# Side-chain changes in an antibody Fv modelled against a ubiquitin-like domain

The binder covered a strand, the aromatic loop that follows it and parts of nearby helices on a ubiquitin-like domain-containing protein from the BOP clade. All structures and outcomes were computed rather than measured, with each shift in binding reflecting how a predictive model rated that variant's interface.

Target sequence: MEVTFERTKQQAFTLEIWYFSTVRQVKELVMQKTDIPVESQRLFLRGKELVDDDKGVQDYSVVEGSRILVVRRRPPAARRAET

Starting Fv: VH: QVQLVESGGGVVQPGRSLRLSCAASGFTFSKHVMHWVRQAPGKGLEWVALILGKGTQKYYADSVKGRFTISRDNSKNTVYLQVNTLRAEDTALYYCARAVIGKGEKPSVFLDYWGQGTLVTVSS VL: QSVLTQPPSVSAAPGQMVTISCSGSSSNIGSNGVSWYQHLPGTAPKLLIYDNNKRPSGIPDRFSGSKSGTSVTLGITGLQTGDEADYYCGTWDLSLSAYVFGGGTKLTVL

Folding the sequences together gives this model.
Amino acid sequence: MEVTFERTKQQAFTLEIWYFSTVRQVKELVMQKTDIPVESQRLFLRGKELVDDDKGVQDYSVVEGSRILVVRRRPPAARRAET
Amino acid sequence: QVQLVESGGGVVQPGRSLRLSCAASGFTFSKHVMHWVRQAPGKGLEWVALILGKGTQKYYADSVKGRFTISRDNSKNTVYLQVNTLRAEDTALYYCARAVIGKGEKPSVFLDYWGQGTLVTVSS
Amino acid sequence: QSVLTQPPSVSAAPGQMVTISCSGSSSNIGSNGVSWYQHLPGTAPKLLIYDNNKRPSGIPDRFSGSKSGTSVTLGITGLQTGDEADYYCGTWDLSLSAYVFGGGTKLTVL
């Protein structure tokens, strides 16, 4: 199935995803495209986060043509760097 | 009608390589996930690999990971299995199969058409 | 050991009925629809049942499927000598990221 990934102030991209992918596997594909580490990714479908990395994306109602928002987690130790 | 024809099998020595081919006809090839499944003598069916319609993602059984490569050429309606570093336990009849995604109460993947198979024998 | 467990063999006389079980787990049968395949020796495997209980065109209604929890059952009624074959359940396993088959069940028609 084809799924479109959106990021704030970035160009969206579309990937072909296995229908039975886990959330973790989708995050791995997003990492290959964006260099965002899997553990730093939050994925949202229509405002609902895909929270369980071991669940199938079908359990979150991801389908052909879905649009997923990719959000990068702030590092827990990163206050704004004084650089 | 849907037709799948495997080829490229043969008798080879351990450590050698083969390229298996599966020629498809009678359907829109680029819209289907394709699988390889094998059966060793006296054994059951063993899933080997799949490739998505655009060829962008591939999945492998642990037993073949790192040694086998699935690929496809949608302009030739053909799926391939490159089998490297062959071992005696890779001796099997290799089937190509077309997959369909079912959307009942639970999603499913099922193999609705199979080829006749091509025999790989790994022998000293 | 197969990920999906089937009895190694079943048998019955012509005209009788058999069932073939296939047991799995929450990561396979519990999460995904199951298919059944018939494999006659010397031929390609053939899809009998998909989505747990649906028949493709050309499969007679004496073949049926059902699912309960993490197990599925193939039912065959009105047994014929031509039904003598190996039968496999198959589905996707989320934890293994792999398609998995049962070990197969040999049906003998007496």

Numbering is sequential along each chain. Binder residues carry the prefix VH or VL, and unprefixed residues belong to the target. At the start, CDR-H2 made polar contacts with E2 and E16, while side chains from both VH and VL surrounded the aromatic run of W18, Y19 and F20. Each step was made from the reference, the best design so far, which was initially the starting Fv.

Step 1. Given VH T56K, VH I101L and VH V109I, the model expected diminished binding. The lysine lacked the threonine's hydrogen bond to E16, while both aliphatic replacements kept their aromatic partners. Contacts from VH L52 to I17 and VH Y59 to S21 also disappeared. The changes were dropped, with no single one identifiable as the cause.

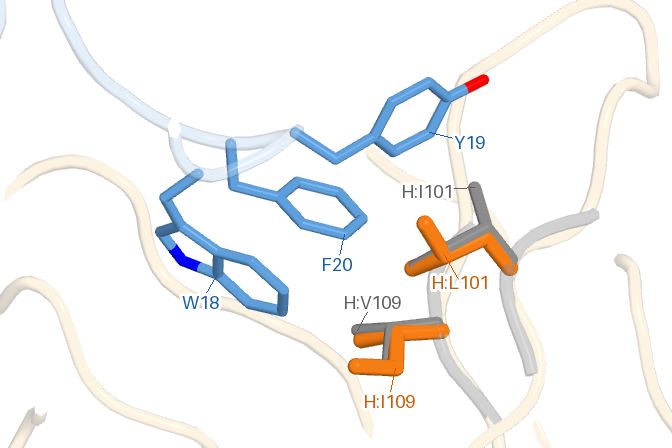
VH I101L and VH V109I beside W18, Y19 and F20, with old side chains gray, new ones orange and target residues blue. Each close-up shows one of several predicted models, with close polar atoms joined by dashes; the description keeps to bonds found in a majority of the models.

Step 2. Against the reference, VH T56Y, VH Q57Y and VH I101Y likely lost heavily on predicted binding. Both CDR-H2 positions gave up hydrogen bonds to E16, although VH Y57 rested against E16 and L29. VH Y101 still met W18 and Y19. Aromatic bulk seemed a poor substitute for polar contacts along the strand, and the reference stood.

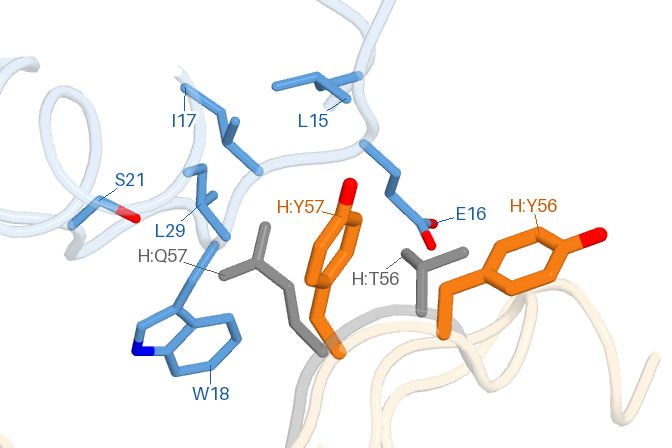
VH Q57Y and VH T56Y near E16, W18 and L29.

Step 3. On this prediction, VH K54N, VH Y59L and VH V109W would make binding much weaker. The original residues had supplied a salt bridge to E2 and packing on E16, W18 and F20. The variant could not be placed reliably on the target, so its contacts offered no explanation, and it was discarded.

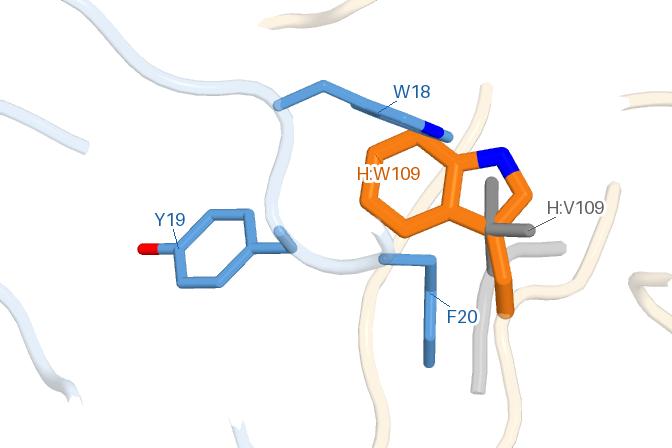
VH V109W with W18, Y19 and F20.

Step 4. Given VH V33L and VH S108F, the model expected greatly diminished binding. VH L33 lay against W18 as the valine had, and VH F108, like the serine, only grazed F20. VH T56 even added packing on E16. The contacts did not explain the loss, and neither change was kept.

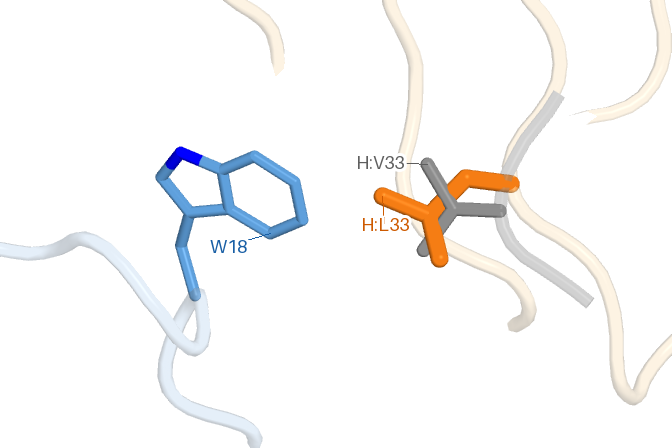
VH V33L beside W18.

Step 5. Against the reference, VH Q57S, VH Y59S and VL S97K likely fell far behind on predicted binding. VH S57 lost the hydrogen bond to the E16 backbone and the contact with L29, and VH S59 reached neither W18 nor S21. VL K97 touched Q25 without the former hydrogen bond. The new serines were probably too short for these sites, and the set was dropped.

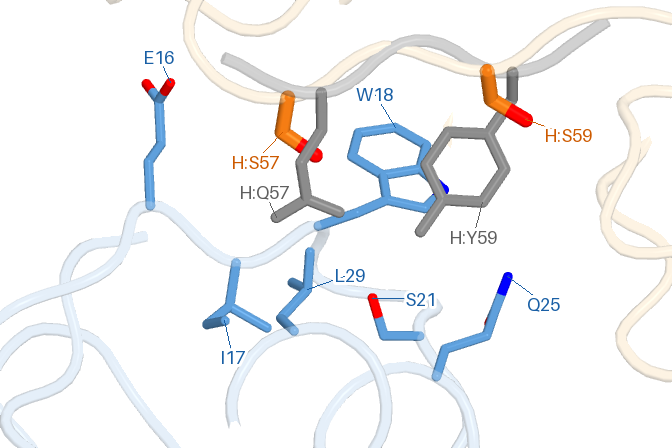
VH Q57S and VH Y59S near E16, W18, S21 and L29.

Step 6. On this prediction, VH V33I, VH T56S and VH I101L would make binding weaker. VH I33 still met W18 and VH S56 preserved the hydrogen bond to E16, but VH L101 left W18 and held only Y19. VH L52 also parted from I17, and VH Y59 from S21. Even conservative changes of shape apparently disturbed the fit, and the reference remained.

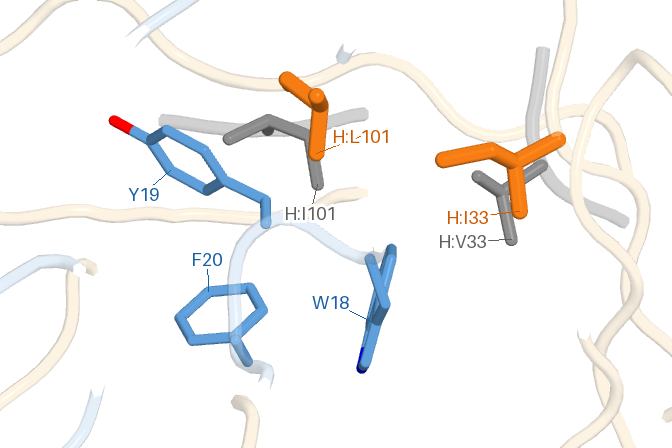
VH I101L and VH V33I with W18, Y19 and F20.

Step 7. Given VH K103L, VH V109W and VL L94F, the model expected sharply diminished binding. VH L103 lost a faint contact with Y19, VH W109 stayed on W18 and F20, and VL F94 settled against F20. VH I101 no longer met W18. The added rings may have crowded the aromatic loop, and none of the changes was retained.

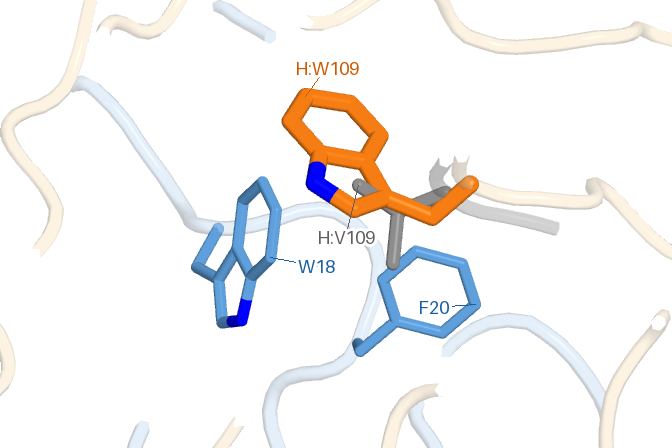
VH V109W beside W18 and F20.

Step 8. Against the reference, VH L52Y and VH Q57I likely lost by a wide margin on predicted binding. The tyrosine gained hydrogen bonds to the M1 and I17 backbones, and the isoleucine lay along E16, I17 and W18. However, VH positions 54 and 57 lost their hydrogen bonds to E16, VH Y59 lost its bond to S21, and VH V109 left W18. The gains apparently did not offset these losses, and the pair was discarded.

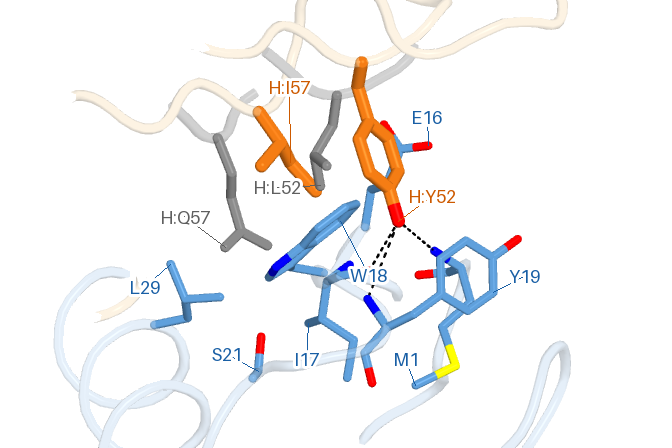
VH L52Y and VH Q57I near M1, E16, I17 and W18.

Step 9. On this prediction, VH L52A, VH Y59H and VL N32H would weaken binding. The alanine kept E16 but no longer reached I17 or W18. VH H59 retained W18 without the hydrogen bond to S21, and VL H32 retained F20. Reduced hydrophobic coverage plausibly outweighed new backbone hydrogen bonds from VH T56 and VH Q57 to E16. The starting Fv remained the reference.

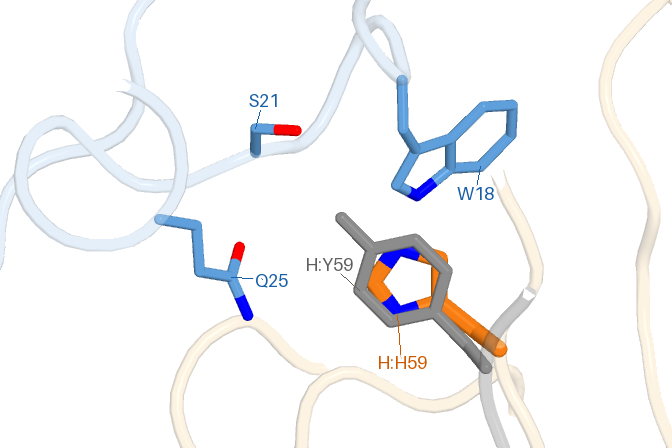
VH Y59H with W18, S21 and Q25.

Step 10. Given VH K106I and VH P107L, the model expected improved binding. VH L107 kept the proline's contacts with F20 and Q58 and added Y19, while VL N32 gained a hydrogen bond to Q58. Neither residue at VH position 106 touched the target consistently. Wider coverage of the aromatic loop, or a backbone freed from proline, may have helped. This variant became the reference.

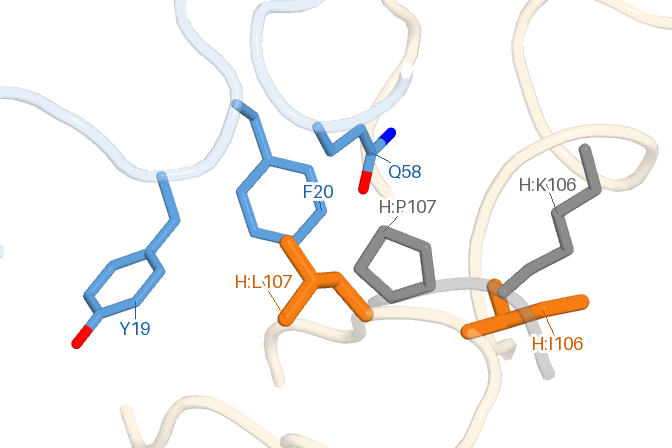
VH P107L and VH K106I with Y19, F20 and Q58.

Step 11. Against the reference, VH V100A, VH E105H and VH F110R likely won on predicted binding. None of the old residues had made a lasting target contact, and of the new ones only VH H105 did, with Q58. VH I106 now lay against Y19 and F20, and VH K54 against E2, while VH I101 left W18 and Y19 and VH K103 lost a hydrogen bond to Y19. This exchange suggested that CDR-H3 had settled differently. All three changes were carried forward.

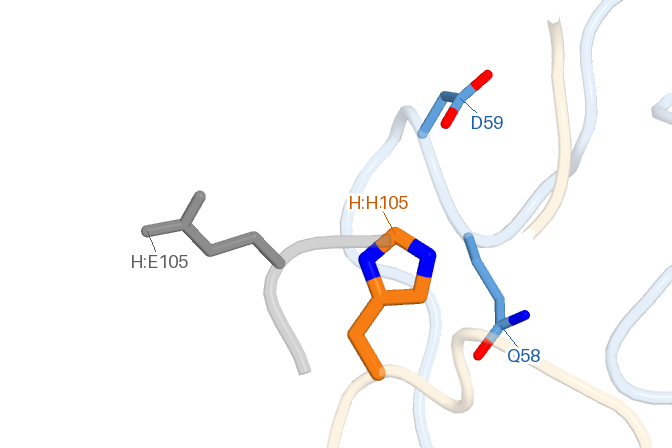
VH E105H near Q58 and D59, with the old binder laid onto the new pose.

Step 12. On this prediction, VH L50M and VH G53N would leave binding about the same. Methionine, flexible and similar in size to leucine, maintained the packing on W18. VH N53 preserved the glycine's hydrogen bond to E16, which came from the binder's backbone. With no clear gain, the reference was kept.

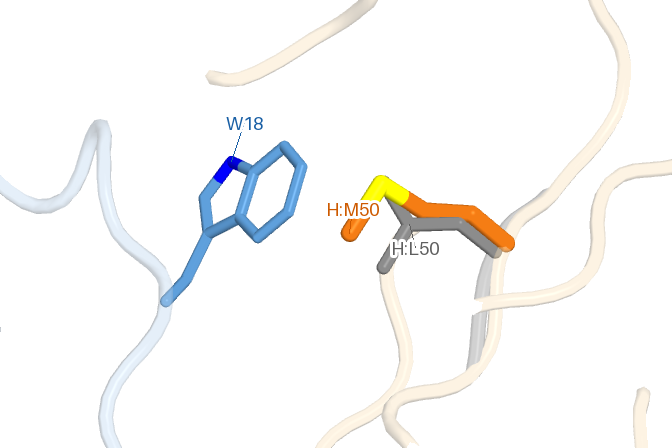
VH L50M beside W18.

Step 13. Given VH Y59L and VH V109I, the model expected greatly diminished binding. The leucine only brushed W18, where the tyrosine had packed, while VH I109 kept W18 and F20. VH I101 returned to W18 and Y19, but VH H105 left Q58 and VH I106 left Y19. Either the missing ring or the shift in CDR-H3 could have been responsible, and both changes were dropped.

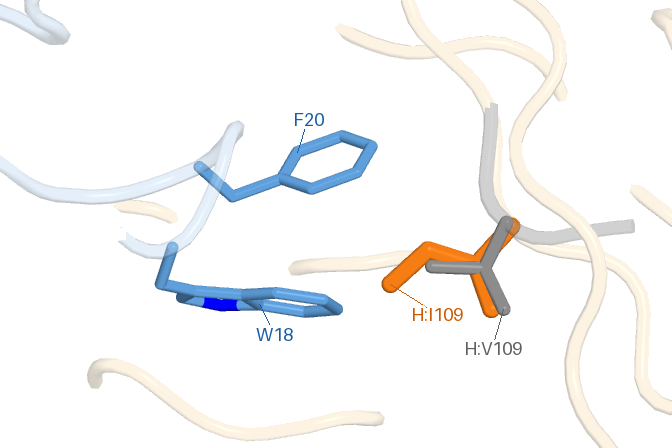
VH V109I beside W18 and F20.

Step 14. Against the reference, VH G53Y and VH G55R likely lost heavily on predicted binding. The glycines had sat by E16, with VH G53 bonded to it through the backbone. No dependable binding geometry emerged, and the variant was discarded. Since VH position 53 had tolerated asparagine, excess bulk or the loss of VH G55 seemed likelier causes than a need for both glycines.

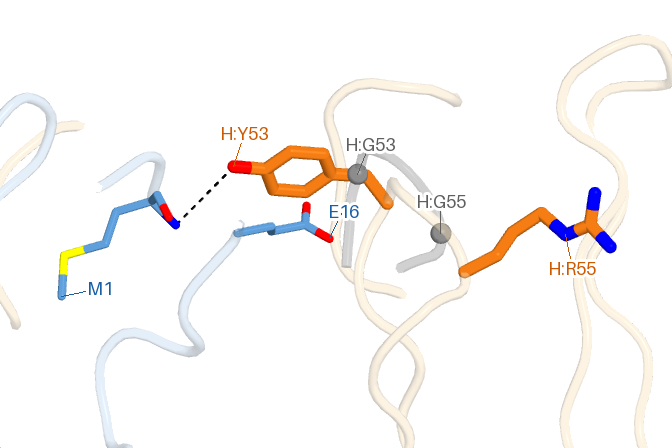
VH G53Y and VH G55R with M1 and E16.

Step 15. On this prediction, VH V33T, VH L50Y and VH I106Y would make binding far weaker. The replaced aliphatic residues had together covered W18, Y19 and F20. More polar or bulkier groups may have fitted these rings poorly, but the modelled complex was too uncertain to show it. The reference stood.

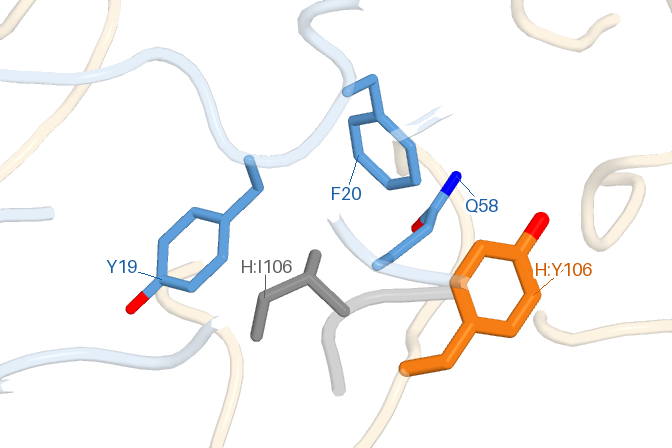
VH I106Y with Y19, F20 and Q58.

Step 16. Given VH K58R, VH A99L and VH L107I, the model expected improved binding. VH L99 reached W18 and Y19, which the alanine had not. VH position 58 stayed clear of the target, and VH position 107, by now only skimming F20, continued to do so. The leucine's added packing was the most plausible cause, although it was not tested alone. All three changes entered the reference.

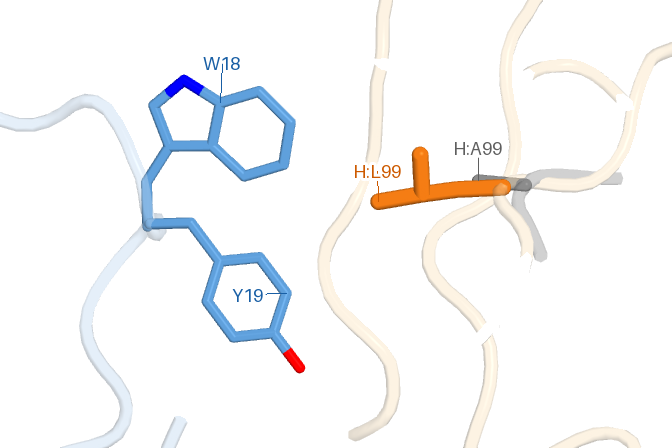
VH A99L beside W18 and Y19.

Step 17. Against the reference, VH K54N, VH I106Y and VH S108K likely fell far behind on predicted binding. The changes removed the charge that paired with E2, replaced the isoleucine on Y19 and F20, and put a lysine where serine had grazed F20. The model found no convincing placement, leaving the cause unresolved, and the set was dropped.

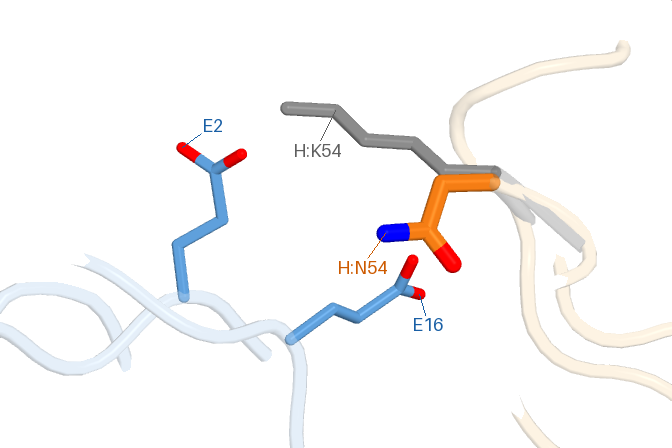
VH K54N with E2 and E16.

Step 18. On this prediction, VH L99A, VH I106N and VL S97N would make binding much weaker. VH A99 lost W18 and Y19, VH N106 lost Y19, F20 and a backbone hydrogen bond to Q58, and VL N97 lost the hydrogen bond to Q25. Packing elsewhere on I17, W18 and L29 also receded. Uncovering the aromatic loop probably contributed, and the reference was retained.

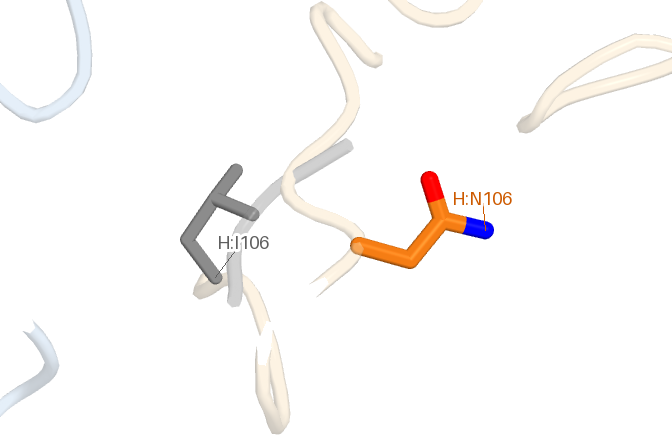
VH I106N, with the old binder laid onto the new pose.

The best design overall came from step 16. It carried VH K58R, VH A99L, VH V100A, VH E105H, VH K106I, VH P107I and VH F110R, with VL unchanged. Its interface was modelled with confidence, and its predicted binding was far better than that of the starting Fv.

Final Fv: VH: QVQLVESGGGVVQPGRSLRLSCAASGFTFSKHVMHWVRQAPGKGLEWVALILGKGTQRYYADSVKGRFTISRDNSKNTVYLQVNTLRAEDTALYYCARLAIGKGHIISVRLDYWGQGTLVTVSS VL: QSVLTQPPSVSAAPGQMVTISCSGSSSNIGSNGVSWYQHLPGTAPKLLIYDNNKRPSGIPDRFSGSKSGTSVTLGITGLQTGDEADYYCGTWDLSLSAYVFGGGTKLTVL

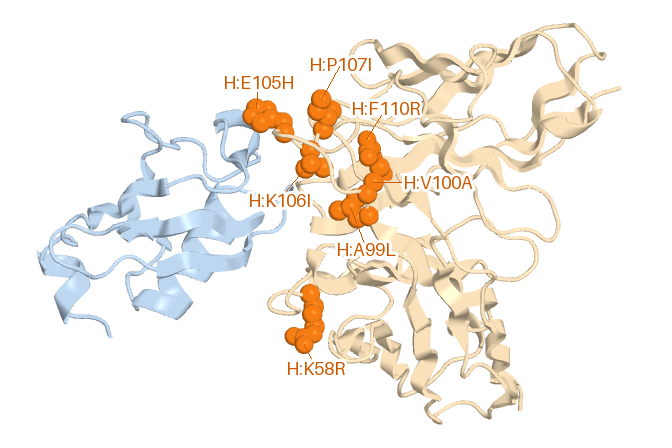
The final complex, with the target pale blue, the binder pale orange and side chains that differ from the start as orange spheres.

The predictions favored a close hydrophobic fit around W18, Y19 and F20. Aliphatic VH V33, VH L50, VH L52, VH L99, VH I106 and VH V109 provided it, together with the rings of VH Y59 and VL W92, and methionine was tolerated at VH position 50. Around this core they favored polar partners: a positive VH K54 for E2, a small hydroxyl at VH T56 and an amide at VH Q57 for E16, and a small hydroxyl at VL S97 for Q25. Every predicted gain came with new CDR-H3 packing on the aromatic loop.

The predictions disfavored variants that enlarged VH V33 or VH V109, shortened VH L52 or VH Y59, gave up hydrogen bonds to E16, put bulky residues at both VH G53 and VH G55, or replaced VH I106 with tyrosine or asparagine. Because changes were always made in groups, these preferences remained inferences for any single position.